# Mutating a nanobody against MreB

The target was a Pseudomonadales sequence annotated as the rod shape-determining protein MreB, possibly a single domain of it. The site combined a helical surface of mixed hydrophobic and charged residues with a neighbouring loop.

Target sequence: MRKALTVELYVKVATDTFRISLLSEPGREQSFRSTEVFTTRRLLVGEFSIAENCLKKAIASVVGKSLIPKSVAVVIHPEEMVDGGLSQVEERIYRELCYGAGARKVALWVGKDLSPSELRKLLDKV

Starting nanobody (VHH): EVQLVESGGGVVQPGGSLRLSCVASRITRRINIMAWYRQTPGNQRDWLATIITPRRKFYADSVKGRFTVSRDNAKNTVYLQMNSLRPEDTALYYCRDYNNGYWGQGTLVTVSS

Modelled complex:
Amino acid sequence: MRKALTVELYVKVATDTFRISLLSEPGREQSFRSTEVFTTRRLLVGEFSIAENCLKKAIASVVGKSLIPKSVAVVIHPEEMVDGGLSQVEERIYRELCYGAGARKVALWVGKDLSPSELRKLLDKV
Amino acid sequence: EVQLVESGGGVVQPGGSLRLSCVASRITRRINIMAWYRQTPGNQRDWLATIITPRRKFYADSVKGRFTVSRDNAKNTVYLQMNSLRPEDTALYYCRDYNNGYWGQGTLVTVSS
Repeated sequence: MRKALTVELYVKVATDTFRISLLSEPGREQSFRSTEVFTTRRLLVGEFSIAENCLKKAIASVVGKSLIPKSVAVVIHPEEMVDGGLSQVEERIYRELCYGAGARKVALWVGKDLSPSELRKLLDKV
Repeated sequence: EVQLVESGGGVVQPGGSLRLSCVASRITRRINIMAWYRQTPGNQRDWLATIITPRRKFYADSVKGRFTVSRDNAKNTVYLQMNSLRPEDTALYYCRDYNNGYWGQGTLVTVSS
């Protein structure tokens, strides 16, 4: 029931780029490169407002417009600048980014790409 | 480069309040993400609060509800309002330009009766 009103997204973050797929359509990943630079020397998401605006537009493009409000759930997966793990500040930056871009639920993942079933398992724990 | 100068530290009684300021000068790069830390002797610096935008801020559990971070971009200044201060809040307080990794020199806060 809740899943019928929820759009679940896999969001990968790389330099100035978001790659997004619906968990229901894992083979249809779309790439969104920011027109302004958001990756800085020390942070993959360093220019937060630029990254947030890019992600907001990207999610809107993937989800599409609807007269019925949909809840957005995101697994965010930083692919760069993750050596040694993320600090608690960095983890919180990614969560705030997703919330600001329209997500209601956010799970964070670092590591190898996950299957749709693994992604749903992460989102169910949130 | 960036220079960060903290001020506003001092001696205050338990239950009191202080407002710290962090002024960024000689800015050659955009400063977006600013954080506050504190350090007691013999310990690592503890993260307290981060501000990304005036409306995007988050706090360590130990200070949530008592401390408020804010910023005035026109003055290149970040503030830490500390209320209901306790003796365990006694520390050297630092601001950090998280984007570029710069630290200020610190300002001392002492909470004692």

All structures here were computed, and the binding outcomes were predicted from them rather than measured. Numbering runs sequentially along each chain, without an antibody scheme.

Initially, the binder's I33, W47, I52, F58 and Y98 covered the helical surface around target F48, V89 and I93. Binder R56 formed salt bridges with target E52 and E96, while CDR1 and CDR3 reached the target's T40–E47 loop.

## Step 1: Y98F

Y98F, in CDR3, ranked lower than the starting design. Phenylalanine kept the packing against target L43, V89 and E90 and added I93, but lacked the hydroxyl that had hydrogen-bonded to S87. That loss may have outweighed the extra packing.

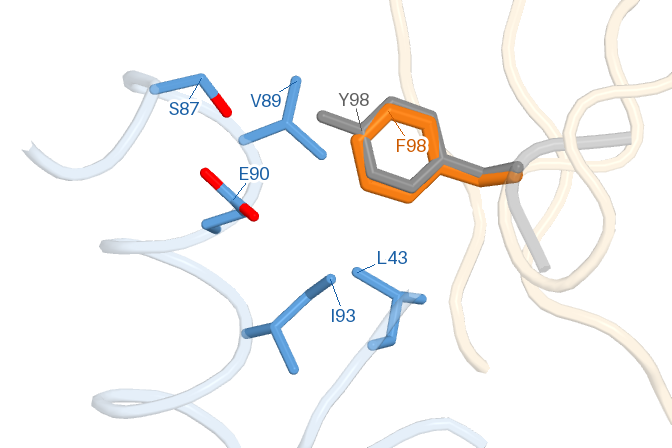
Y98F with target L43, S87, V89, E90 and I93, showing the old side chain in gray, the new in orange and target residues in blue. Each close-up shows one of several predicted models, with close polar atoms joined by dashes; a bond that most other predictions lack is treated as absent in the text.

## Step 2: Y59L

The CDR2 mutation Y59L underperformed in silico. Tyrosine had only grazed target R92, and leucine made no lasting contact. Neighbouring binder F58 lost its packing against target V89, so the tyrosine may have helped position that ring.

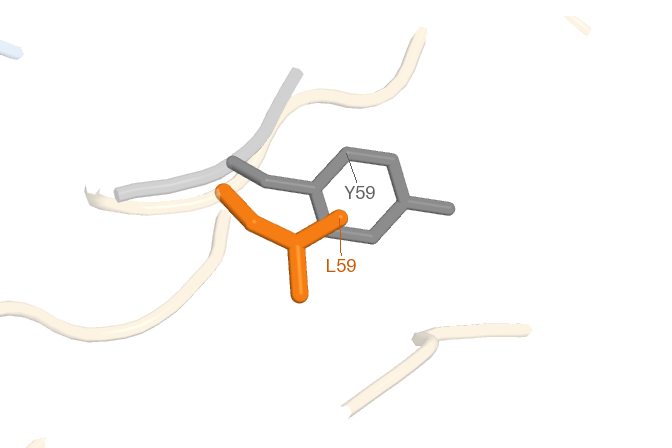
Y59L, with no target residue near enough to be drawn.

## Step 3: F58Y/Y59Q

F58Y/Y59Q, in CDR2, ranked far below the start. Binder F58 had rested against target V89, R92 and E96, with binder Y59 at the periphery, but the variant could not be placed reliably. Burying a hydroxyl or losing the adjacent ring could each have been responsible.

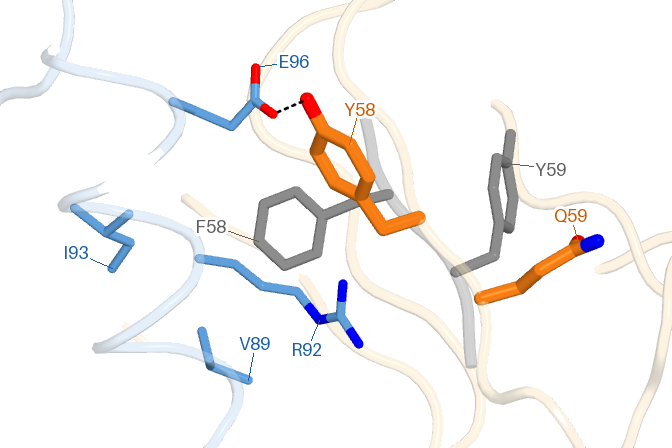
F58Y/Y59Q with target V89, R92, I93 and E96.

## Step 4: I52G

I52G, also in CDR2, was predicted to be severely damaging. Isoleucine had leaned on target F48, and without it no convincing complex emerged. Glycine removes the hydrophobic side chain and loosens the backbone, and both effects probably mattered.

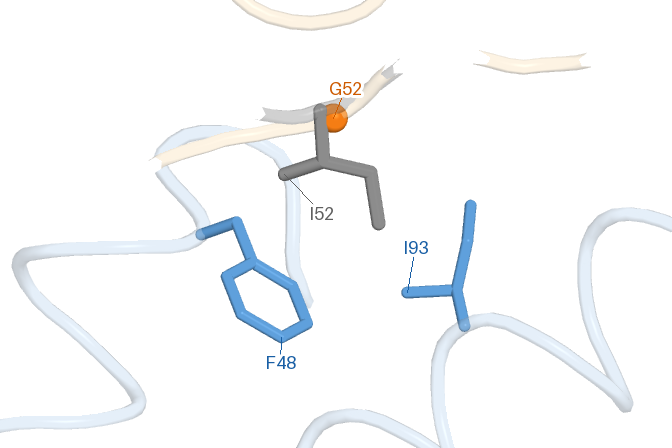
I52G laid onto the earlier design's pose, with target F48 and I93.

## Step 5: T50D/R56Q

Together, the CDR2 mutations T50D/R56Q were expected to reduce affinity sharply. The binding mode became uncertain. Glutamine could not reproduce arginine's salt bridges to target E52 and E96, and aspartate put a charge where threonine had skimmed target V89. Either could explain the result, and the start remained the running best.

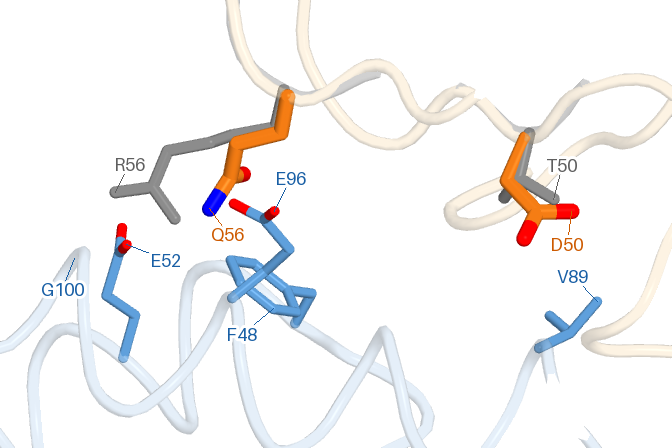
T50D/R56Q laid onto the earlier design's pose, with target F48, E52, V89, E96 and G100.

## Step 6: R96H/Y98F

R96H/Y98F, in CDR3, outperformed the start in silico and became the running best. Binder R96 had held its positive charge close to target R42, whereas histidine made no persistent contact. Binder F98 again traded the bond to target S87 for packing against I93. Since Y98F alone had ranked lower, the gain pointed to R96H, most likely because a largely neutral histidine relieved the repulsion.

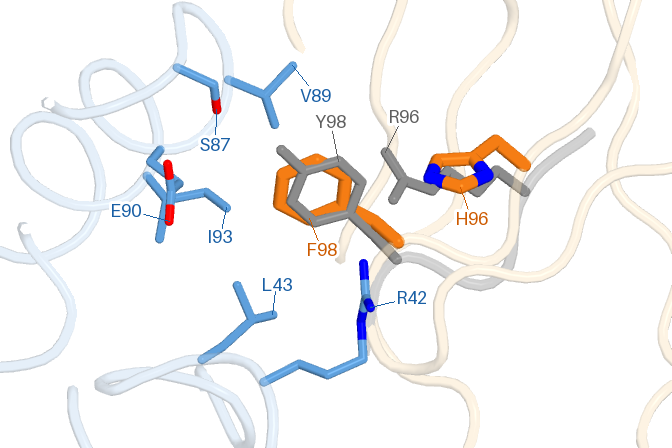
R96H/Y98F with target R42, L43, S87, V89, E90 and I93.

## Step 7: F98L

F98L was predicted to be tolerated, ranking about level with the running best, which kept phenylalanine. The ring had touched target L43, V89, E90 and I93, while leucine reached only V89. The broader aromatic footprint apparently added little.

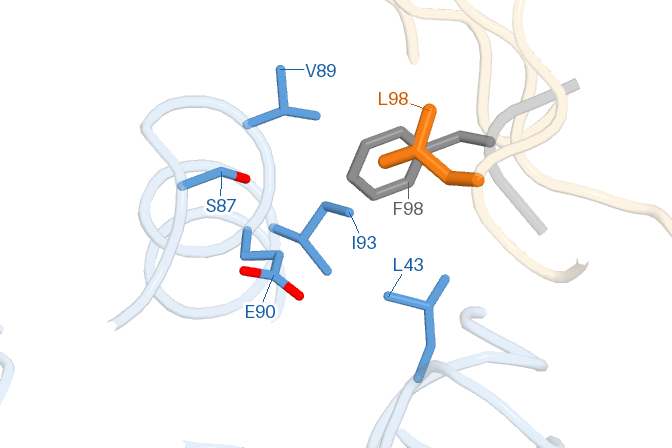
F98L with target L43, S87, V89, E90 and I93.

## Step 8: I52L

I52L ranked higher and was carried forward. Leucine preserved this CDR2 position's contact with target F48 and extended it to I93 and E96. The side chains are isomers, so the benefit probably came from shape: branching farther from the backbone seemed to suit the surface between the target's helices.

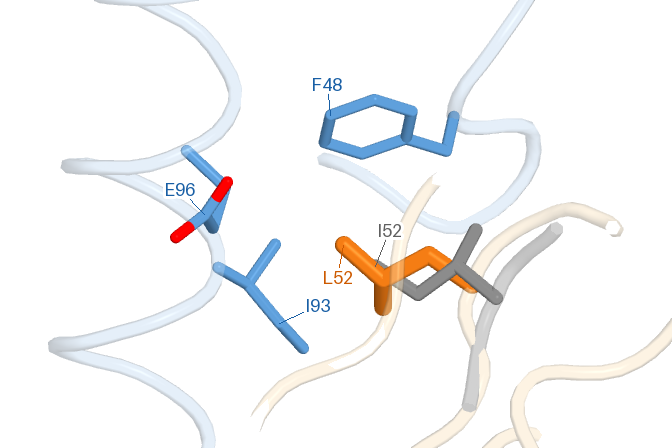
I52L with target F48, I93 and E96.

## Step 9: T50M

In CDR2, T50M underperformed badly in silico. Threonine had packed against target V89, and methionine reached R92 and I93 as well, but binder F58 lost its own contact with target V89. The longer side chain may have crowded an already well-filled region.

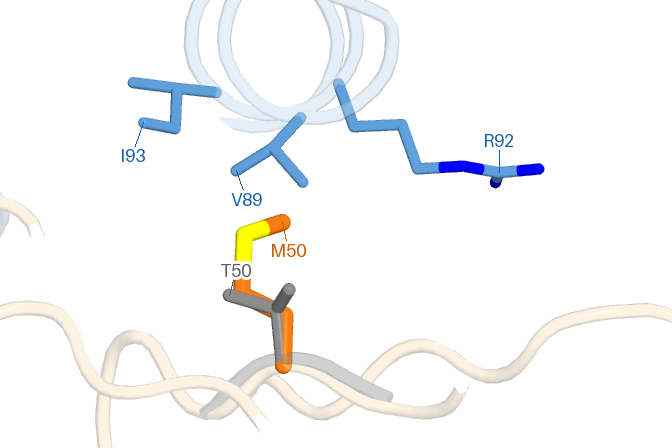
T50M with target V89, R92 and I93.

## Step 10: L52I/N100T

L52I/N100T, pairing a CDR2 reversion with a CDR3 mutation, ranked lower. Isoleucine retained target F48 and I93 but lost E96, while binder position 100 only brushed target R42 before and after. New contacts from binder N32 to target E47 and binder N99 to target T40 did not compensate. Step 8 made the reversion the likelier cause, although N100T was not tested alone.

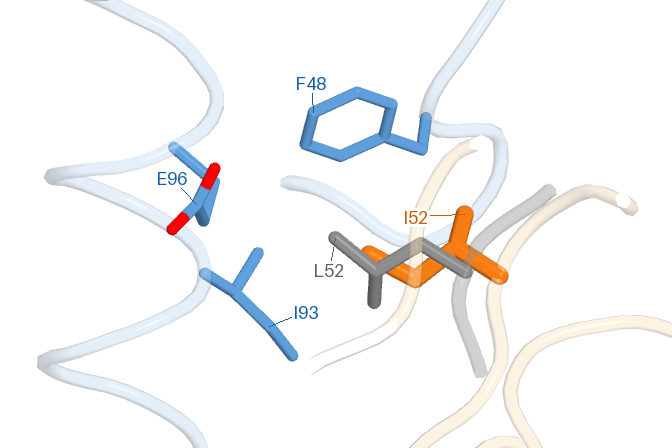
L52I with target F48, I93 and E96.

## Step 11: N99S

The CDR3 mutation N99S was expected to enhance affinity and joined the running best. Serine kept asparagine's hydrogen bond to the target G46 backbone and packed against T40 and G46. Its own backbone also bonded to target T40 and to the backbone of R42. The shorter side chain presumably let the loops approach closely enough for their main chains to pair.

The interface shifted more widely, too. Binder N100 and R56 gained bonds to the backbones of target R41 and E96, respectively, and binder I33 reached target F48. Meanwhile, binder W47, T50 and F98 lost their respective packing against target Q88, V89 and L43.

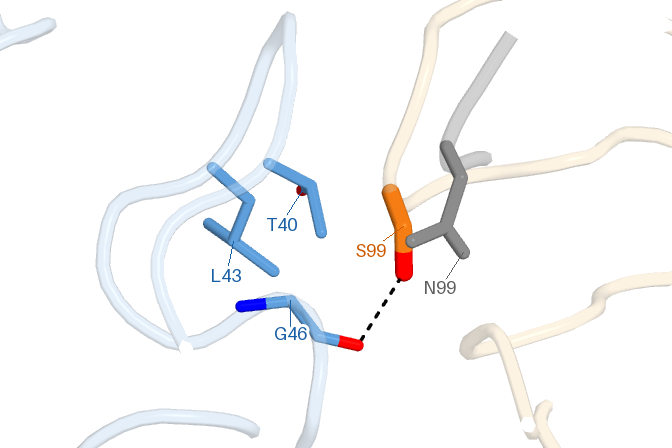
N99S with target T40, L43 and G46.

## Step 12: Y102N

Y102N, at the end of CDR3, was predicted to be damaging. Tyrosine had lain against target R41, but asparagine held no contact, and binder N100 also lost its packing there and its bond to that residue's backbone. Gains at binder N32 and T50 were not enough, suggesting that the ring helped secure CDR3 against the target loop.

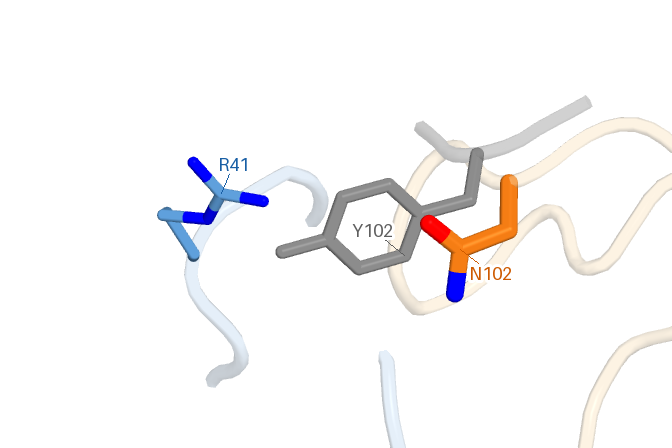
Y102N with target R41.

## Step 13: I31T/G101F

I31T/G101F, spanning CDR1 and CDR3, ranked below the running best. Both positions had been marginal to the interface. Threonine now hydrogen-bonded to target E47, packed against E47 and S49 and paired backbones with F48, while phenylalanine met target R42. However, binder R30 lost its salt bridge, and binder I33 and S99 lost packing against target G46 and T40, respectively. This mixed exchange did not clearly explain the decline or single out either mutation.

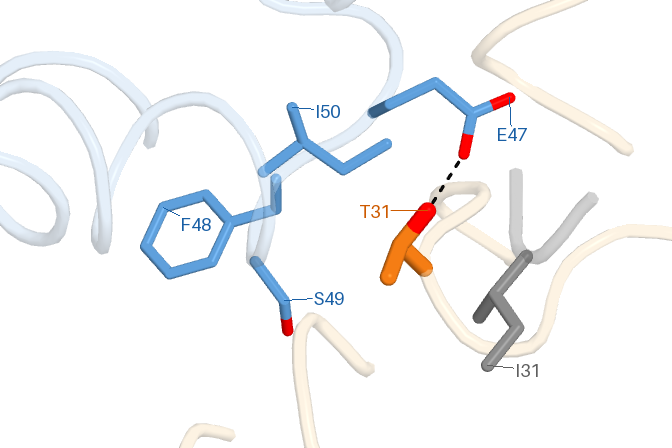
I31T with target E47, F48, S49 and I50.

## Step 14: T50Q

A large drop in predicted affinity followed T50Q. Threonine had made only glancing contact with target V89, yet glutamine left the nanobody without a dependable placement. Taken with T50M, this suggested too little room for a longer side chain, whether polar or hydrophobic.

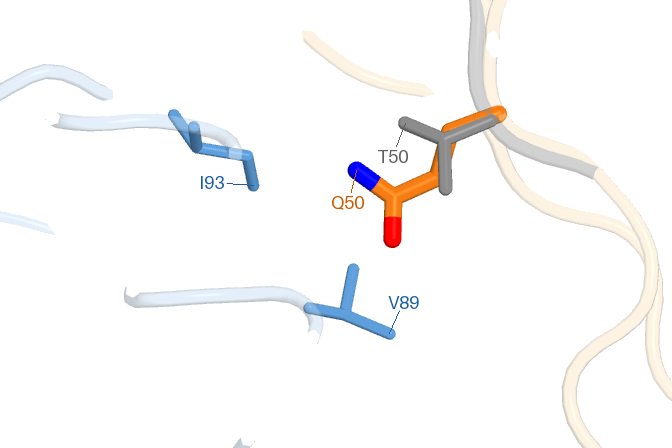
T50Q laid onto the earlier design's pose, with target V89 and I93.

## Step 15: R30I

R30I, in CDR1, left the ranking essentially unchanged and was not adopted. Arginine had packed against target E47 and formed a salt bridge with it, whereas isoleucine made no stable contact. The bridge seemed dispensable, perhaps because water competed for both charges.

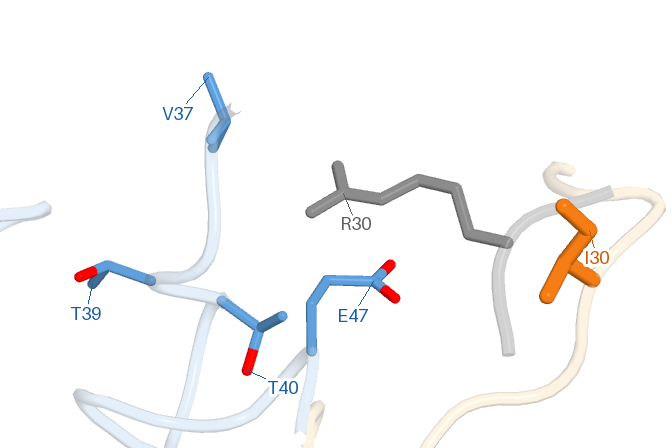
R30I with target V37, T39, T40 and E47.

## Step 16: I33L/S99D

I33L/S99D, in CDR1 and CDR3, ranked far lower. Leucine kept target G46 and I93 but exchanged F48 for L43. Aspartate still engaged target T40 but lost serine's bonds to R42 and G46, and binder N100 lost contacts with target R41. A larger, charged residue plausibly disrupted the loop pairing, though the altered packing from I33L could also have contributed.

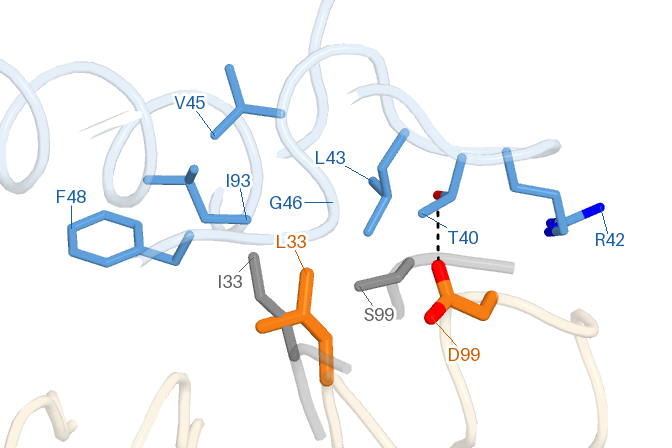
I33L/S99D with target T40, R42, L43, V45, G46, F48 and I93.

## Step 17: N32R/T50K

N32R/T50K, in CDR1 and CDR2, was predicted to be highly damaging. Binder N32 had lightly touched target G46 and E47, as binder T50 had target V89, and the variant gave no trustworthy complex. Lysine fitted the pattern of long side chains faring poorly at binder position 50, but arginine's share remained unknown.

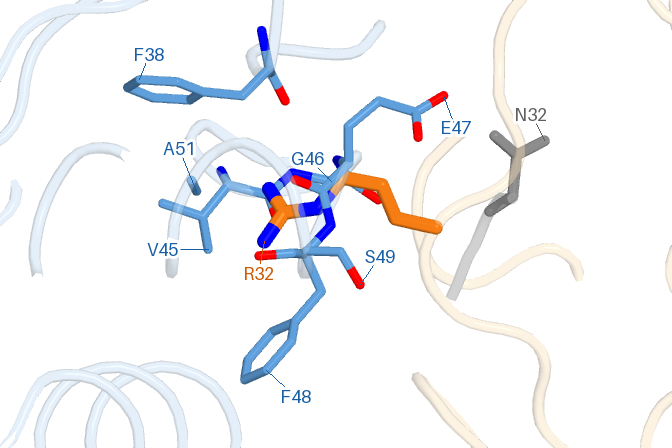
N32R laid onto the earlier design's pose, with target residues including G46, E47, F48 and S49.

## Step 18: F58L

F58L, in CDR2, ranked on a par with the running best, so phenylalanine stayed. Leucine held on to target R92 and E96 while giving up V89 and I93. A smaller hydrophobic side chain apparently sufficed here.

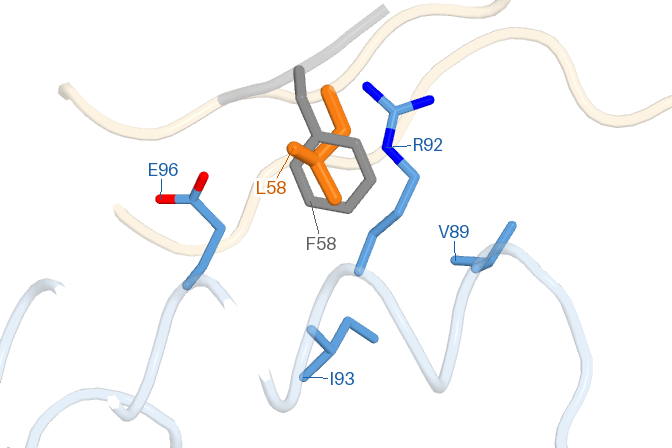
F58L with target V89, R92, I93 and E96.

## The design carrying I52L/R96H/Y98F/N99S

The best design overall combined the mutations from steps 6, 8 and 11. It ranked far above the start, and its interface was predicted with confidence.

Final sequence: EVQLVESGGGVVQPGGSLRLSCVASRITRRINIMAWYRQTPGNQRDWLATILTPRRKFYADSVKGRFTVSRDNAKNTVYLQMNSLRPEDTALYYCHDFSNGYWGQGTLVTVSS

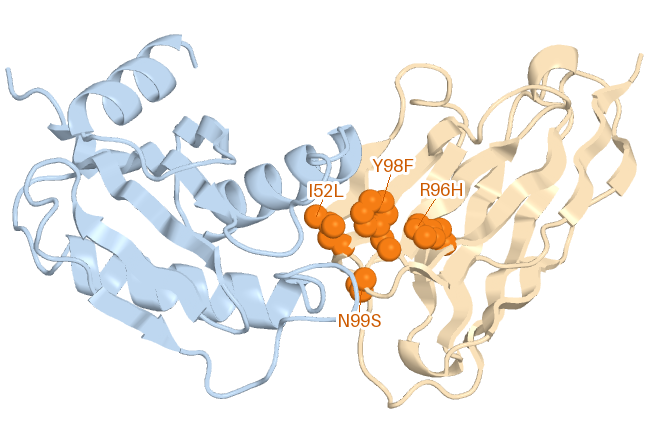
The whole final complex, with the target in pale blue, the binder in pale orange and side chains that differ from the start as orange spheres.

## What this target wants from a binder

On the helical surface, the predictions favored hydrophobic cover over target F48, V89 and I93, supplied by binder I33, W47, L52, F58 and F98. Leucine was preferred to isoleucine at binder position 52 and was tolerated in place of phenylalanine at 58 or 98. Binder R56 complemented target E52 and E96, although its contribution was never isolated.

Along the target's T40–G46 stretch, they favored backbone hydrogen bonding from CDR3, with a small serine at binder position 99, and binder N100 and Y102 against target R41. Binder position 96 did better with histidine than with a positive charge beside target R42.

The models argued against long side chains at binder position 50, glycine at 52, leucine for the tyrosine at 59 and asparagine for the one at 102. Extra contacts alone were a poor guide, and the predictions seemed to favor side chains that fitted without displacing their neighbours.